Researcher: The target is a bacterial SGNH hydrolase-type esterase domain-containing protein: MRRSIFILASLIIISCSPLRQYQYLPEVKAWETEIQKFEQLDNKERYPAESVMFAGSSSIRLWSALKEDMAPYPVIQRGYGGAKLSDFAVYADRIFDPHKCSAIAIFIANDIVGSEKDKSPEEVLTLYKSVIKTIRKNQPETPVFWIAITPTSSRWKVWPEIQKANNLIKEYCDNSKNLYFIKTDLAFLDEDGKPINEFFRDDLLHLNADGYAVWKKIIKDELDRVLKHN

The starting binder is a nanobody: QVQLVESGGGLVQAGASLRLSCAASGSTKSILLLIMGWYRQAPGKQRELVAAIMVPSDETNYADSVKGRFTISRDRAKNMVYLQMNSLKPEDTAVYYCNFLVLYGPGTHRSWGQGTQVTVSS

Structure prediction before any mutation:
């Protein structure tokens, strides 16, 4: 008993949170207003227990047809523009703890964009593991899906690093219970291995309606495969 | 595997009209049509885009040489695409190919028809 308590306390003390370097940054704290908007929705709206939560960055926020596209799954939509794993991981408890979902789908694409502040693929994985740890506190068995970061012309210069991040997350999901990788990326590449710009808005970054048709098909088929098993 | 069948080609006089049709056949289970289009290839020239229509938005794109004369359209229920070709010129003489970009499994794939000859005599 005394030795087990000491080991547990030592593990807590030795455990280094990947969030420590982010949680007090002004640019992370700036998202407080967006998270409070989610909390207002949580207080105002009621969701069925079988709801699928879609969370993450602007491609989740901008998915105006999400409810219709995912029918008959009821959905909870929690996207904010410019989301990075470094801020999302800090707020993950406040995003996920109010809900018990039949599944969670996550898309976060702003950690590797071609800037000097880009994270390594390994840091992206570390932050995603922190998000999963937070979800698992209250939802130990809920299927969680990573939606692959999209190859885009606007970020093409850093696509190799983005692809490495996707591959690390895929490997993590493949070796973990109830974690899944939704392979949306290849559908956006043409026969020459370049982005199909017709699926994107004029910024060549955000999906248009035709690009969301690709997401709808791939994501719904994967949800059906995992959630509607016989 | 999607098989594409073109129809409606032929020999016409300059100034006439033709309507090309393309239908998908074979197994269409688990296939999503994303882009439907028409390409053409004249002897000794490279294949070029004539017109394309996006699914589901119905946004269209035309080669400059055919704008105002050609119209692409589709039948949403039947997965068919049409090319209405008005005011035909001898320069429009080519083999016209139907092409669909489809989503099957994790990737996109292009399917091509066998082509239909359009000949415009002066």
């Amino acid at each position: 008993m005394r030795r087990s308590i000491f080991i547990l306390a030592s593990l807590i003390i030795i455990s280094c949170s990947p969030l420590r370097q982010y949680q007090y940054l002004p640019e992370v704290k700036a998202w407080e207003t967006e998270i409070q908007k989610f909390e207002q929705l949580d207080n105002k709206e009621r969701y069925p227990a079988e709801s699928v939560m879609f969370a993450g960055s602007s491609s989740i926020r901008l998915w105006s047809a999400l409810k219709e596209d995912m029918a008959p799954y009821p959905v909870i939509q929690r996207g904010y523009g410019g989301a990075k794993l470094s801020d999302f991981a800090v707020y993950a408890d406040r995003i996920f703890d109010p809900h018990k979902c039949s599944a969670i789908a996550i898309f976060i694409a702003n950690d590797i964009v071609g800037s000097e502040k880009d994270k390594s693929p390994e840091e992206v994985l570390t932050l995603y593991k922190s998000v999963i740890k937070t979800i698992r506190k209250n939802q130990p068995e809920t299927p969680v899906f990573w939606i692959a970061i999209t190859p885009t012309s606007s970020r093409w210069k850093v696509w190799p690093e983005i692809q490495k991040a996707n591959n690390l997350i895929k490997e993590y999901c493949d070796n973990s219970k109830n974690l899944y990788f939704i392979k949306t990326d290849l559908a956006f590449l043409d026969e020459d291995g370049k982005p199909i710009n017709e699926f994107f808005r004029d910024d060549l970054l955000h999906l248009n309606a035709d690009g969301y048709a690709v997401w709808k098909k791939i994501i719904k088929d994967e949800l059906d495969r995992v959630l509607k098993h016989n | 595997q999607v098989q594409l069948v073109e129809s409606g080609g032929g020999l016409v006089q300059a100034g006439a009209s033709l309507r090309l049709s393309c239908a998908a056949s074979g197994s269409t289970k688990s296939i999503l049509l994303l882009i439907m289009g028409w390409y053409r290839q004249a002897p000794g020239k490279q294949r070029e885009l004539v017109a394309a229509i996006m699914v589901p938005s119905d946004e269209t794109n035309y080669a400059d040489s055919v704008k105002g004369r050609f119209t692409i359209s589709r039948d949403r229920a039947k997965n068919m695409v049409y090319l209405q070709m008005n005011s035909l010129k001898p320069e429009d003489t080519a083999v016209y190919y139907c092409n669909f970009l489809v989503l099957y499994g994790p990737g996109t794939h292009r399917s091509w028809g066998q082509g239909t000859q359009v000949t415009v005599s002066s």

Where do they meet?

Modeller: On a mostly helical target patch, with hydrophobic Ala187, Phe199, Val214 and Ile218 among charged Asp210 and Lys217. All structures and outcomes here are computed, not measured. Numbering is sequential along each chain, not by antibody convention; residues mentioned above 180 are the target's, the rest the binder's. The best design so far is the reference.

Researcher: The first trial changes leucine 34 to isoleucine, valine 55 to isoleucine and leucine 101 to lysine. Both leucines pack on Phe199, Leu34 also on Val214, while Val55 grazes Asp210. Is this neutral for binding?

Modeller: No, it's predicted to be highly detrimental. No reliable pose emerges, perhaps because lysine brings charge to an aromatic contact.

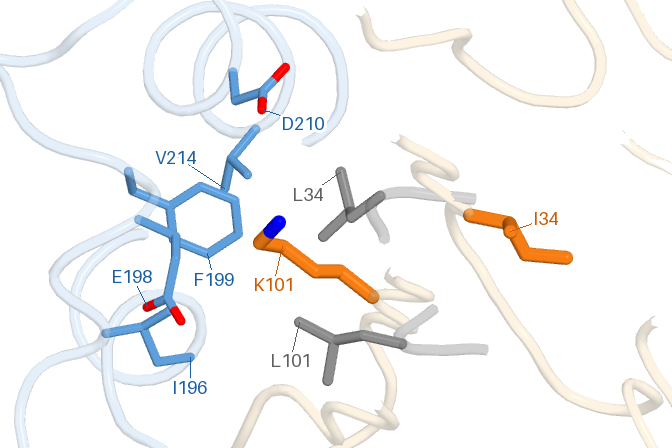
Leucine 101 to lysine and leucine 34 to isoleucine near Phe199 and Val214, with old side chains gray, new ones orange and target residues blue. Each close-up shows one of several predicted models, with close polar atoms joined by dashes; the text goes by what most predictions agree on, which may be fewer bonds.

Researcher: Summarise the effect of leucine 101 to lysine with serine 57 to asparagine. Ser57, in CDR2, hydrogen-bonds to Asp210 through backbone and side chain.

Modeller: Greatly reduced predicted binding, with no dependable pose. Lys101 is the common suspect, though asparagine may also fit Asp210 poorly.

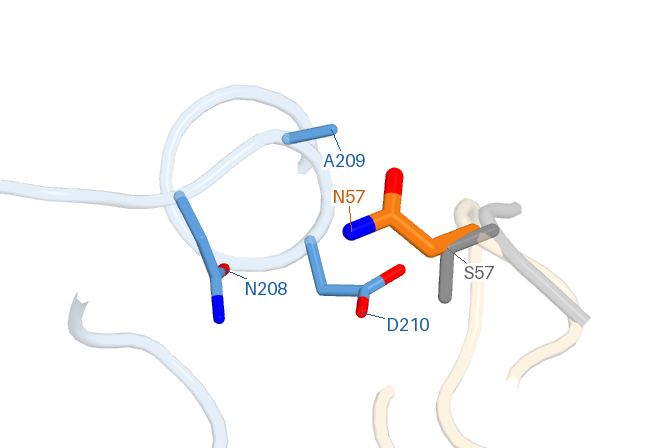
Serine 57 to asparagine near Asp210, overlaid on the earlier pose.

Researcher: How do lysine 29 to aspartate, glutamate 59 to lysine and arginine 110 to asparagine stack up? Only Arg110 reaches the target, brushing Glu191.

Modeller: Ahead in the predictions, so all three enter the reference. Asn110 still brushes Glu191 and the others make no steady contact, leaving the gain unexplained.

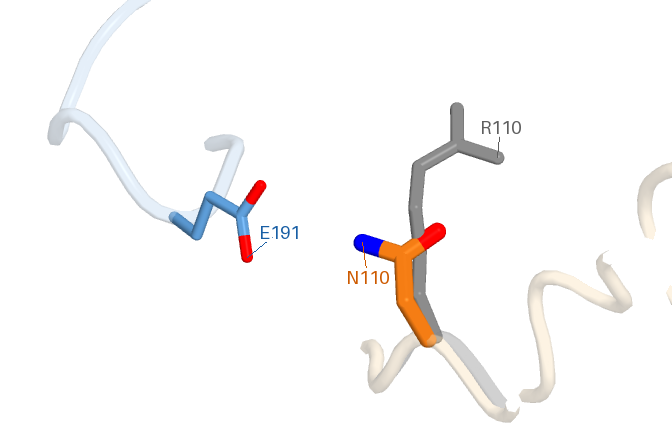
Arginine 110 to asparagine beside Glu191.

Researcher: Pro56 packs on Asp210 and Ala213, and CDR3's Leu103 on Val214, Lys217 and Ile218. Does proline 56 to glycine with leucine 103 to isoleucine outperform the reference?

Modeller: No, it's predicted to underperform badly, with no convincing pose. Glycine may loosen CDR2, and isoleucine's branching near the backbone may spoil the fit.

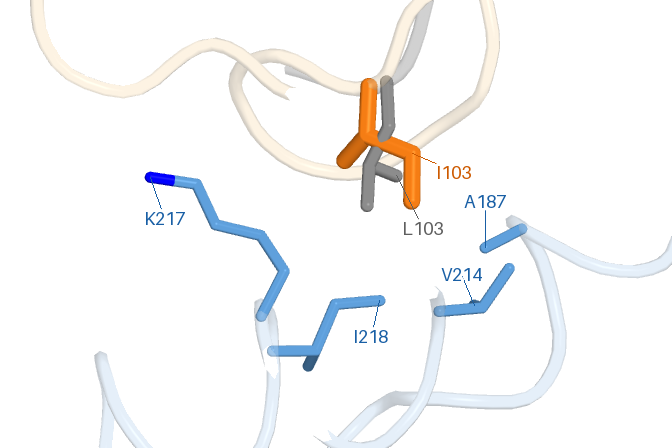
Leucine 103 to isoleucine near Val214, Lys217 and Ile218.

Researcher: Pro106 makes a backbone hydrogen bond with Ala187; Thr108 packs there and bonds to Leu189's backbone. Should proline 106 to threonine with threonine 108 to asparagine leave binding intact, or change it?

Modeller: The predicted change is for the better, and both are kept. Thr106 packs on Lys183, and Asn108 bonds to the backbones of Ala187 and Leu189. An amide plausibly suits that exposed backbone, though either mutation could be responsible.

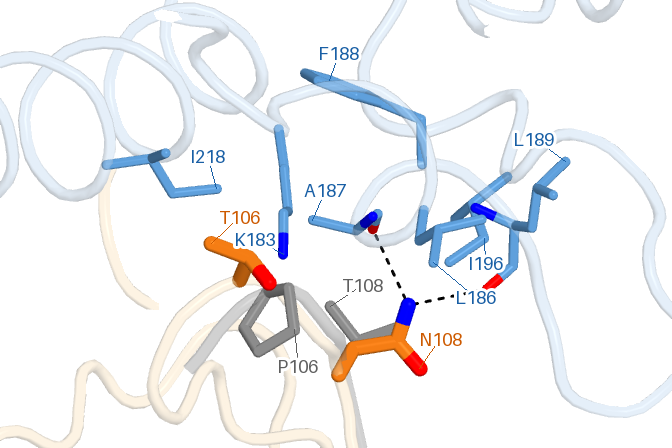
Threonine 108 to asparagine and proline 106 to threonine near Lys183, Ala187 and Leu189.

Researcher: Are leucine 101 to isoleucine, leucine 103 to isoleucine and asparagine 108 to glycine likely to make it stickier? Leu101 now just grazes Ile196 and Phe199; the others hold the contacts described.

Modeller: No, it's predicted to be far less sticky, without a credible pose. Glycine cannot make side-chain hydrogen bonds, and both leucine contacts may be sensitive to shape.

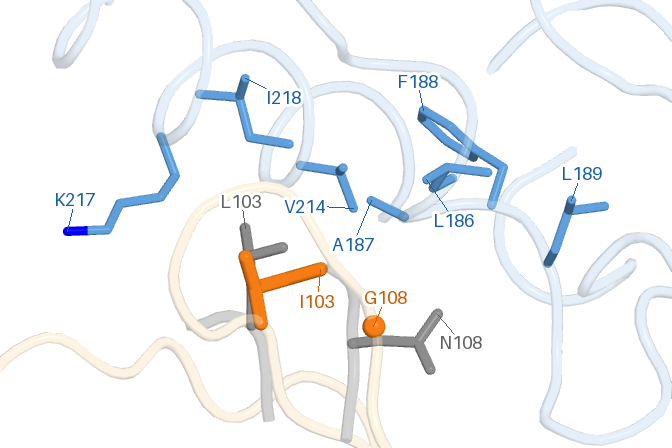
Leucine 103 to isoleucine and asparagine 108 to glycine near Ala187, Leu189 and Val214.

Researcher: Are serine 30 to threonine, proline 56 to phenylalanine and leucine 103 to phenylalanine neutral together? Ser30 skims Lys217, Pro56 meets Asp210 and Ala213, and Leu103 sits against the Val214 helix.

Modeller: No, they're computed to be detrimental. Thr30 loses contact and Phe56 keeps only Ala213. Phe103 retains Ile218 but turns toward Leu186 and Ala187, while Leu34 loses Val214 and Thr106 loses Lys183. The rings may shift the binder.

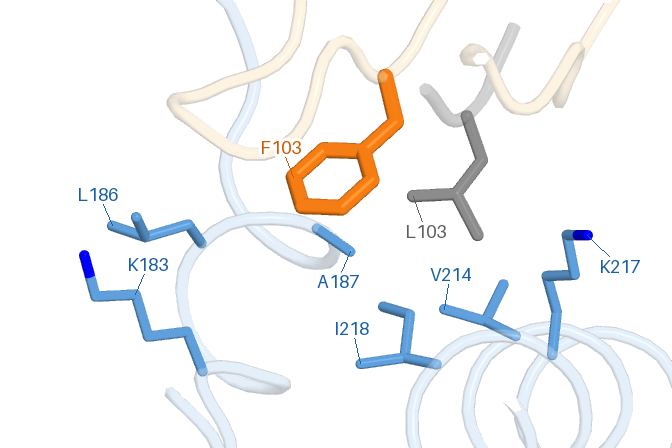
Leucine 103 to phenylalanine among Leu186, Ala187, Val214 and Ile218.

Researcher: What follows from serine 57 to histidine with asparagine 110 to lysine? The old residues bond to Asp210 and brush Glu191, respectively.

Modeller: Sharply reduced predicted binding, although Lys110 forms a salt bridge with Glu191. His57 packs on Ala209 and keeps a hydrogen bond to Asp210 but loses the backbone one, possibly through its bulk.

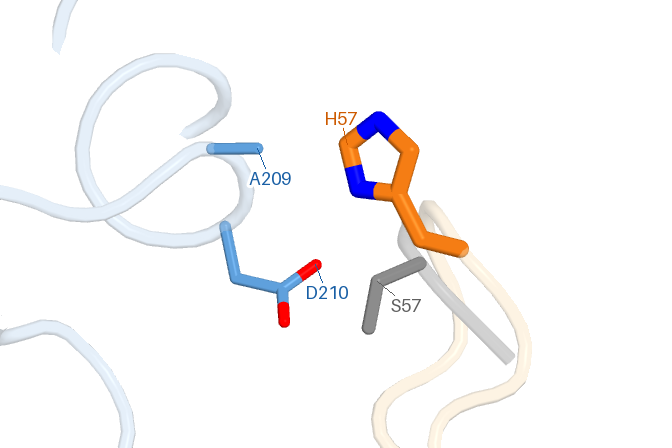
Serine 57 to histidine beside Ala209 and Asp210.

Researcher: How does leucine 32 to phenylalanine with leucine 103 to asparagine compare? Both leucines pack on Lys217, with Leu32 also on Ala213.

Modeller: Behind the reference, as modelled. Phe32 trades Ala213 for Val214, Asn103 merely grazes Ala187, and Leu34 and Thr106 again lose Val214 and Lys183. Asparagine is probably too polar to replace leucine's packing.

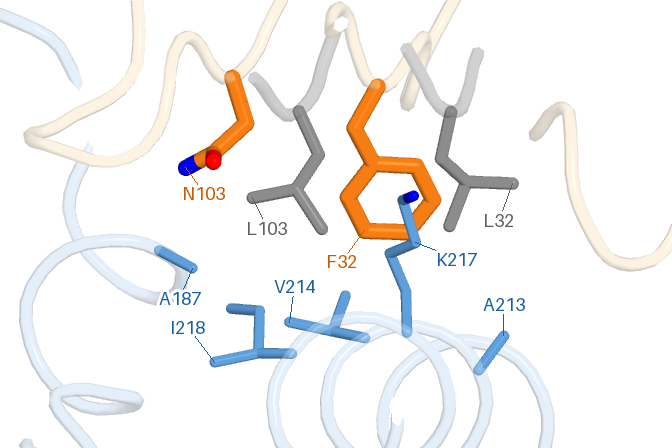
Leucine 32 to phenylalanine and leucine 103 to asparagine near Val214 and Lys217.

Researcher: Does serine 57 to threonine with leucine 103 to tyrosine outperform the reference? These are the Asp210 partner and the leucine against the helix.

Modeller: No, it's predicted to underperform. Thr57 preserves the Asp210 hydrogen bonds. Tyr103 bonds to Lys183's backbone and packs on Leu186, Ala187 and Ile218, but leaves Val214 and Lys217, suggesting that a ring doesn't fit leucine's place.

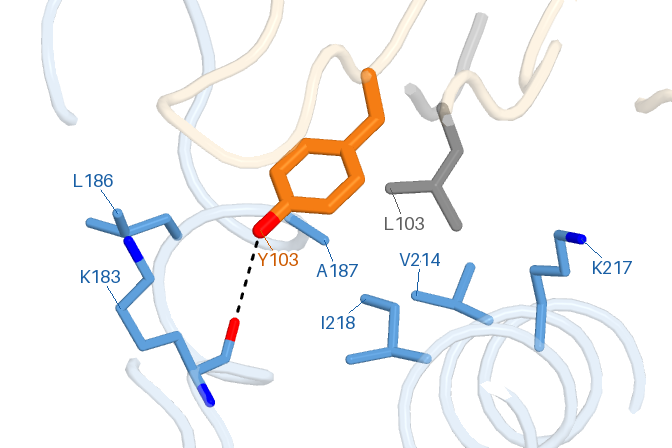
Leucine 103 to tyrosine near Lys183, Leu186 and Ile218.

Researcher: Should serine 30 to arginine, leucine 101 to glutamine and glycine 105 to isoleucine leave binding intact? The originals lightly touch Lys217, Ile196 with Phe199, and Ile218, respectively.

Modeller: They're predicted to change it much for the worse, and no pose is trustworthy. Glutamine may be too polar there, or isoleucine may strain CDR3.

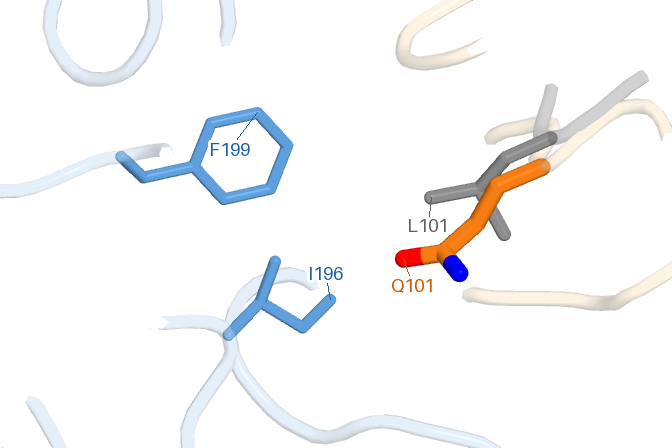
Leucine 101 to glutamine near Ile196 and Phe199.

Researcher: Is serine 30 to aspartate with leucine 103 to tyrosine likely to be stickier? Both originals meet Lys217, the serine only faintly.

Modeller: No, less sticky by prediction. Asp30 forms no steady contact, and Tyr103 again moves toward Leu186 and Ala187, with Leu34 losing Val214. The repetition points toward tyrosine.

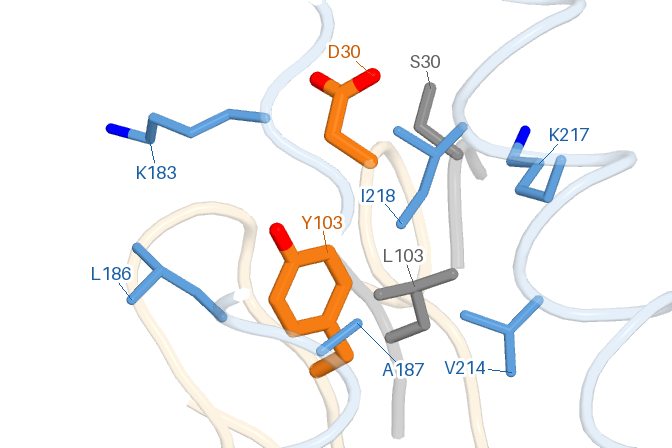
Leucine 103 to tyrosine and serine 30 to aspartate, with Leu186, Ala187 and Lys217.

Researcher: Is glycine 105 to isoleucine with threonine 106 to glutamate neutral? Gly105 skims Ile218, and Thr106 packs on Lys183.

Modeller: No, it's predicted to be very detrimental. Both new residues just brush Leu186, Leu103 loses Val214 and Lys217, and Leu34 loses Val214. CDR3 may need glycine's flexibility to seat itself.

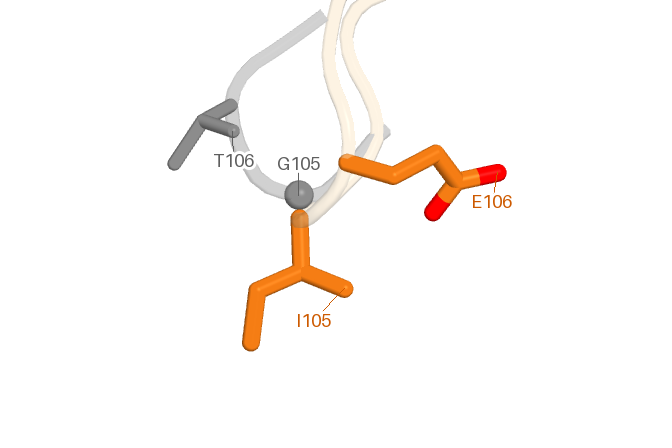
Threonine 106 to glutamate and glycine 105 to isoleucine, with the old binder overlaid on the new pose and no target residue close enough to draw.

Researcher: Summarise serine 30 to arginine with asparagine 110 to lysine, replacing light contacts with Lys217 and Glu191.

Modeller: Essentially unaltered predicted binding, so the reference stays. Arg30 only grazes Lys217, and Lys110's salt bridge with Glu191 brings no evident gain, perhaps because water competes. This suggests that their companion mutations caused the earlier losses.

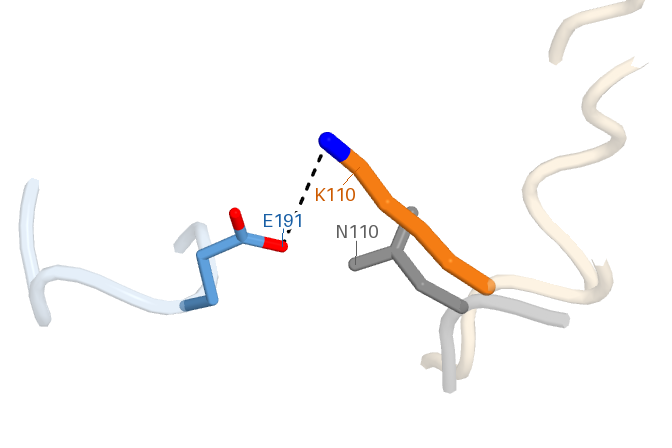
Asparagine 110 to lysine beside Glu191.

Researcher: How does leucine 34 to tyrosine with leucine 101 to phenylalanine stack up? Both leucines border Phe199, and Leu34 packs on Val214.

Modeller: Far behind in the predictions, with no reliable pose. Two added rings may crowd Phe199.

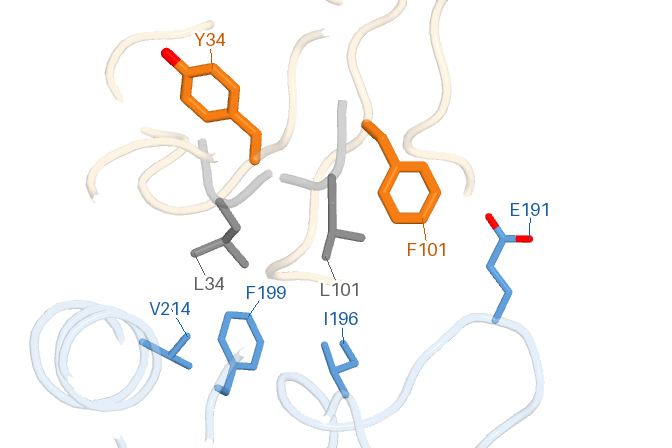
Leucine 101 to phenylalanine and leucine 34 to tyrosine near Phe199 and Val214.

Researcher: Does leucine 103 to aspartate with asparagine 108 to phenylalanine outperform the reference? They replace packing on the helix and hydrogen bonds to the Ala187 and Leu189 backbones.

Modeller: No, it's predicted to underperform severely, and the pose is uncertain. The likely trouble is charge against hydrophobic residues, a ring where hydrogen bonds were, or both.

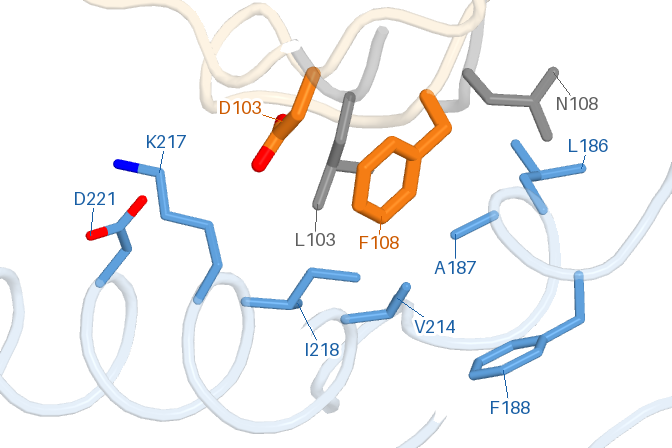
Asparagine 108 to phenylalanine and leucine 103 to aspartate near Ala187, Val214 and Ile218.

Researcher: Neither Asp58 nor Gly107 steadily touches the target. Should aspartate 58 to glycine with glycine 107 to arginine leave binding intact, or change it?

Modeller: Change it for the better, by prediction, and both are kept. Gly58 makes no steady contact and Arg107 only brushes Leu186, so the contacts offer little explanation.

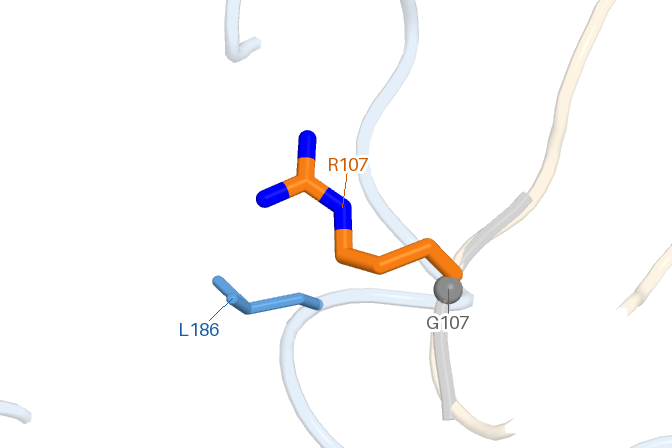
Glycine 107 to arginine beside Leu186.

Researcher: Which design is best overall?

Modeller: That last one, with a confidently modelled interface and predicted binding far better than at the start. It carries Asp29, Gly58, Lys59, Thr106, Arg107, Asn108 and Asn110: QVQLVESGGGLVQAGASLRLSCAASGSTDSILLLIMGWYRQAPGKQRELVAAIMVPSGKTNYADSVKGRFTISRDRAKNMVYLQMNSLKPEDTAVYYCNFLVLYGTRNHNSWGQGTQVTVSS

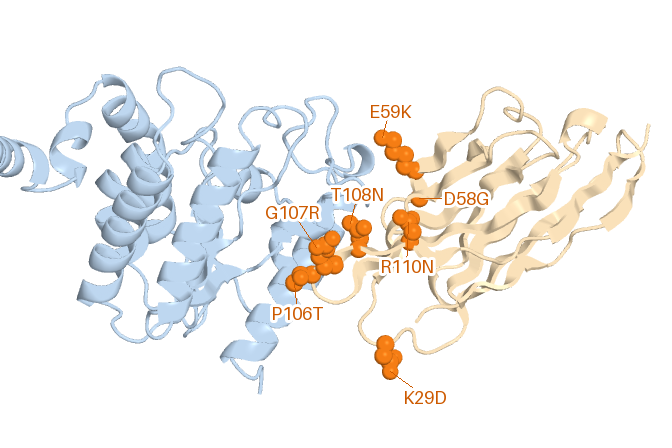
The final complex, with the target pale blue, the binder pale orange and changed side chains as orange spheres.

Researcher: What does this target want from a binder?

Modeller: The predictions favor leucines at binder positions 32, 34, 101 and 103, covering the target's Phe199 and its helix from Ala213 to Ile218. In CDR2, they favor keeping Met54 against Glu198 and Phe199, Pro56 against Ala213, and a small hydroxyl side chain at 57 for Asp210. In CDR3, they favor Gly105, Thr106 against Lys183, and Asn108 bonding to the Ala187 and Leu189 backbones.

They disfavor rings, polar or charged groups, and even isoleucine at 101 and 103, along with bulk at 57 or 105. Mutations always came in combination, so each preference is an inference. The predicted gains come from the edges of the interface and beyond, with the leucine core and Asp210 hydrogen bonds preserved.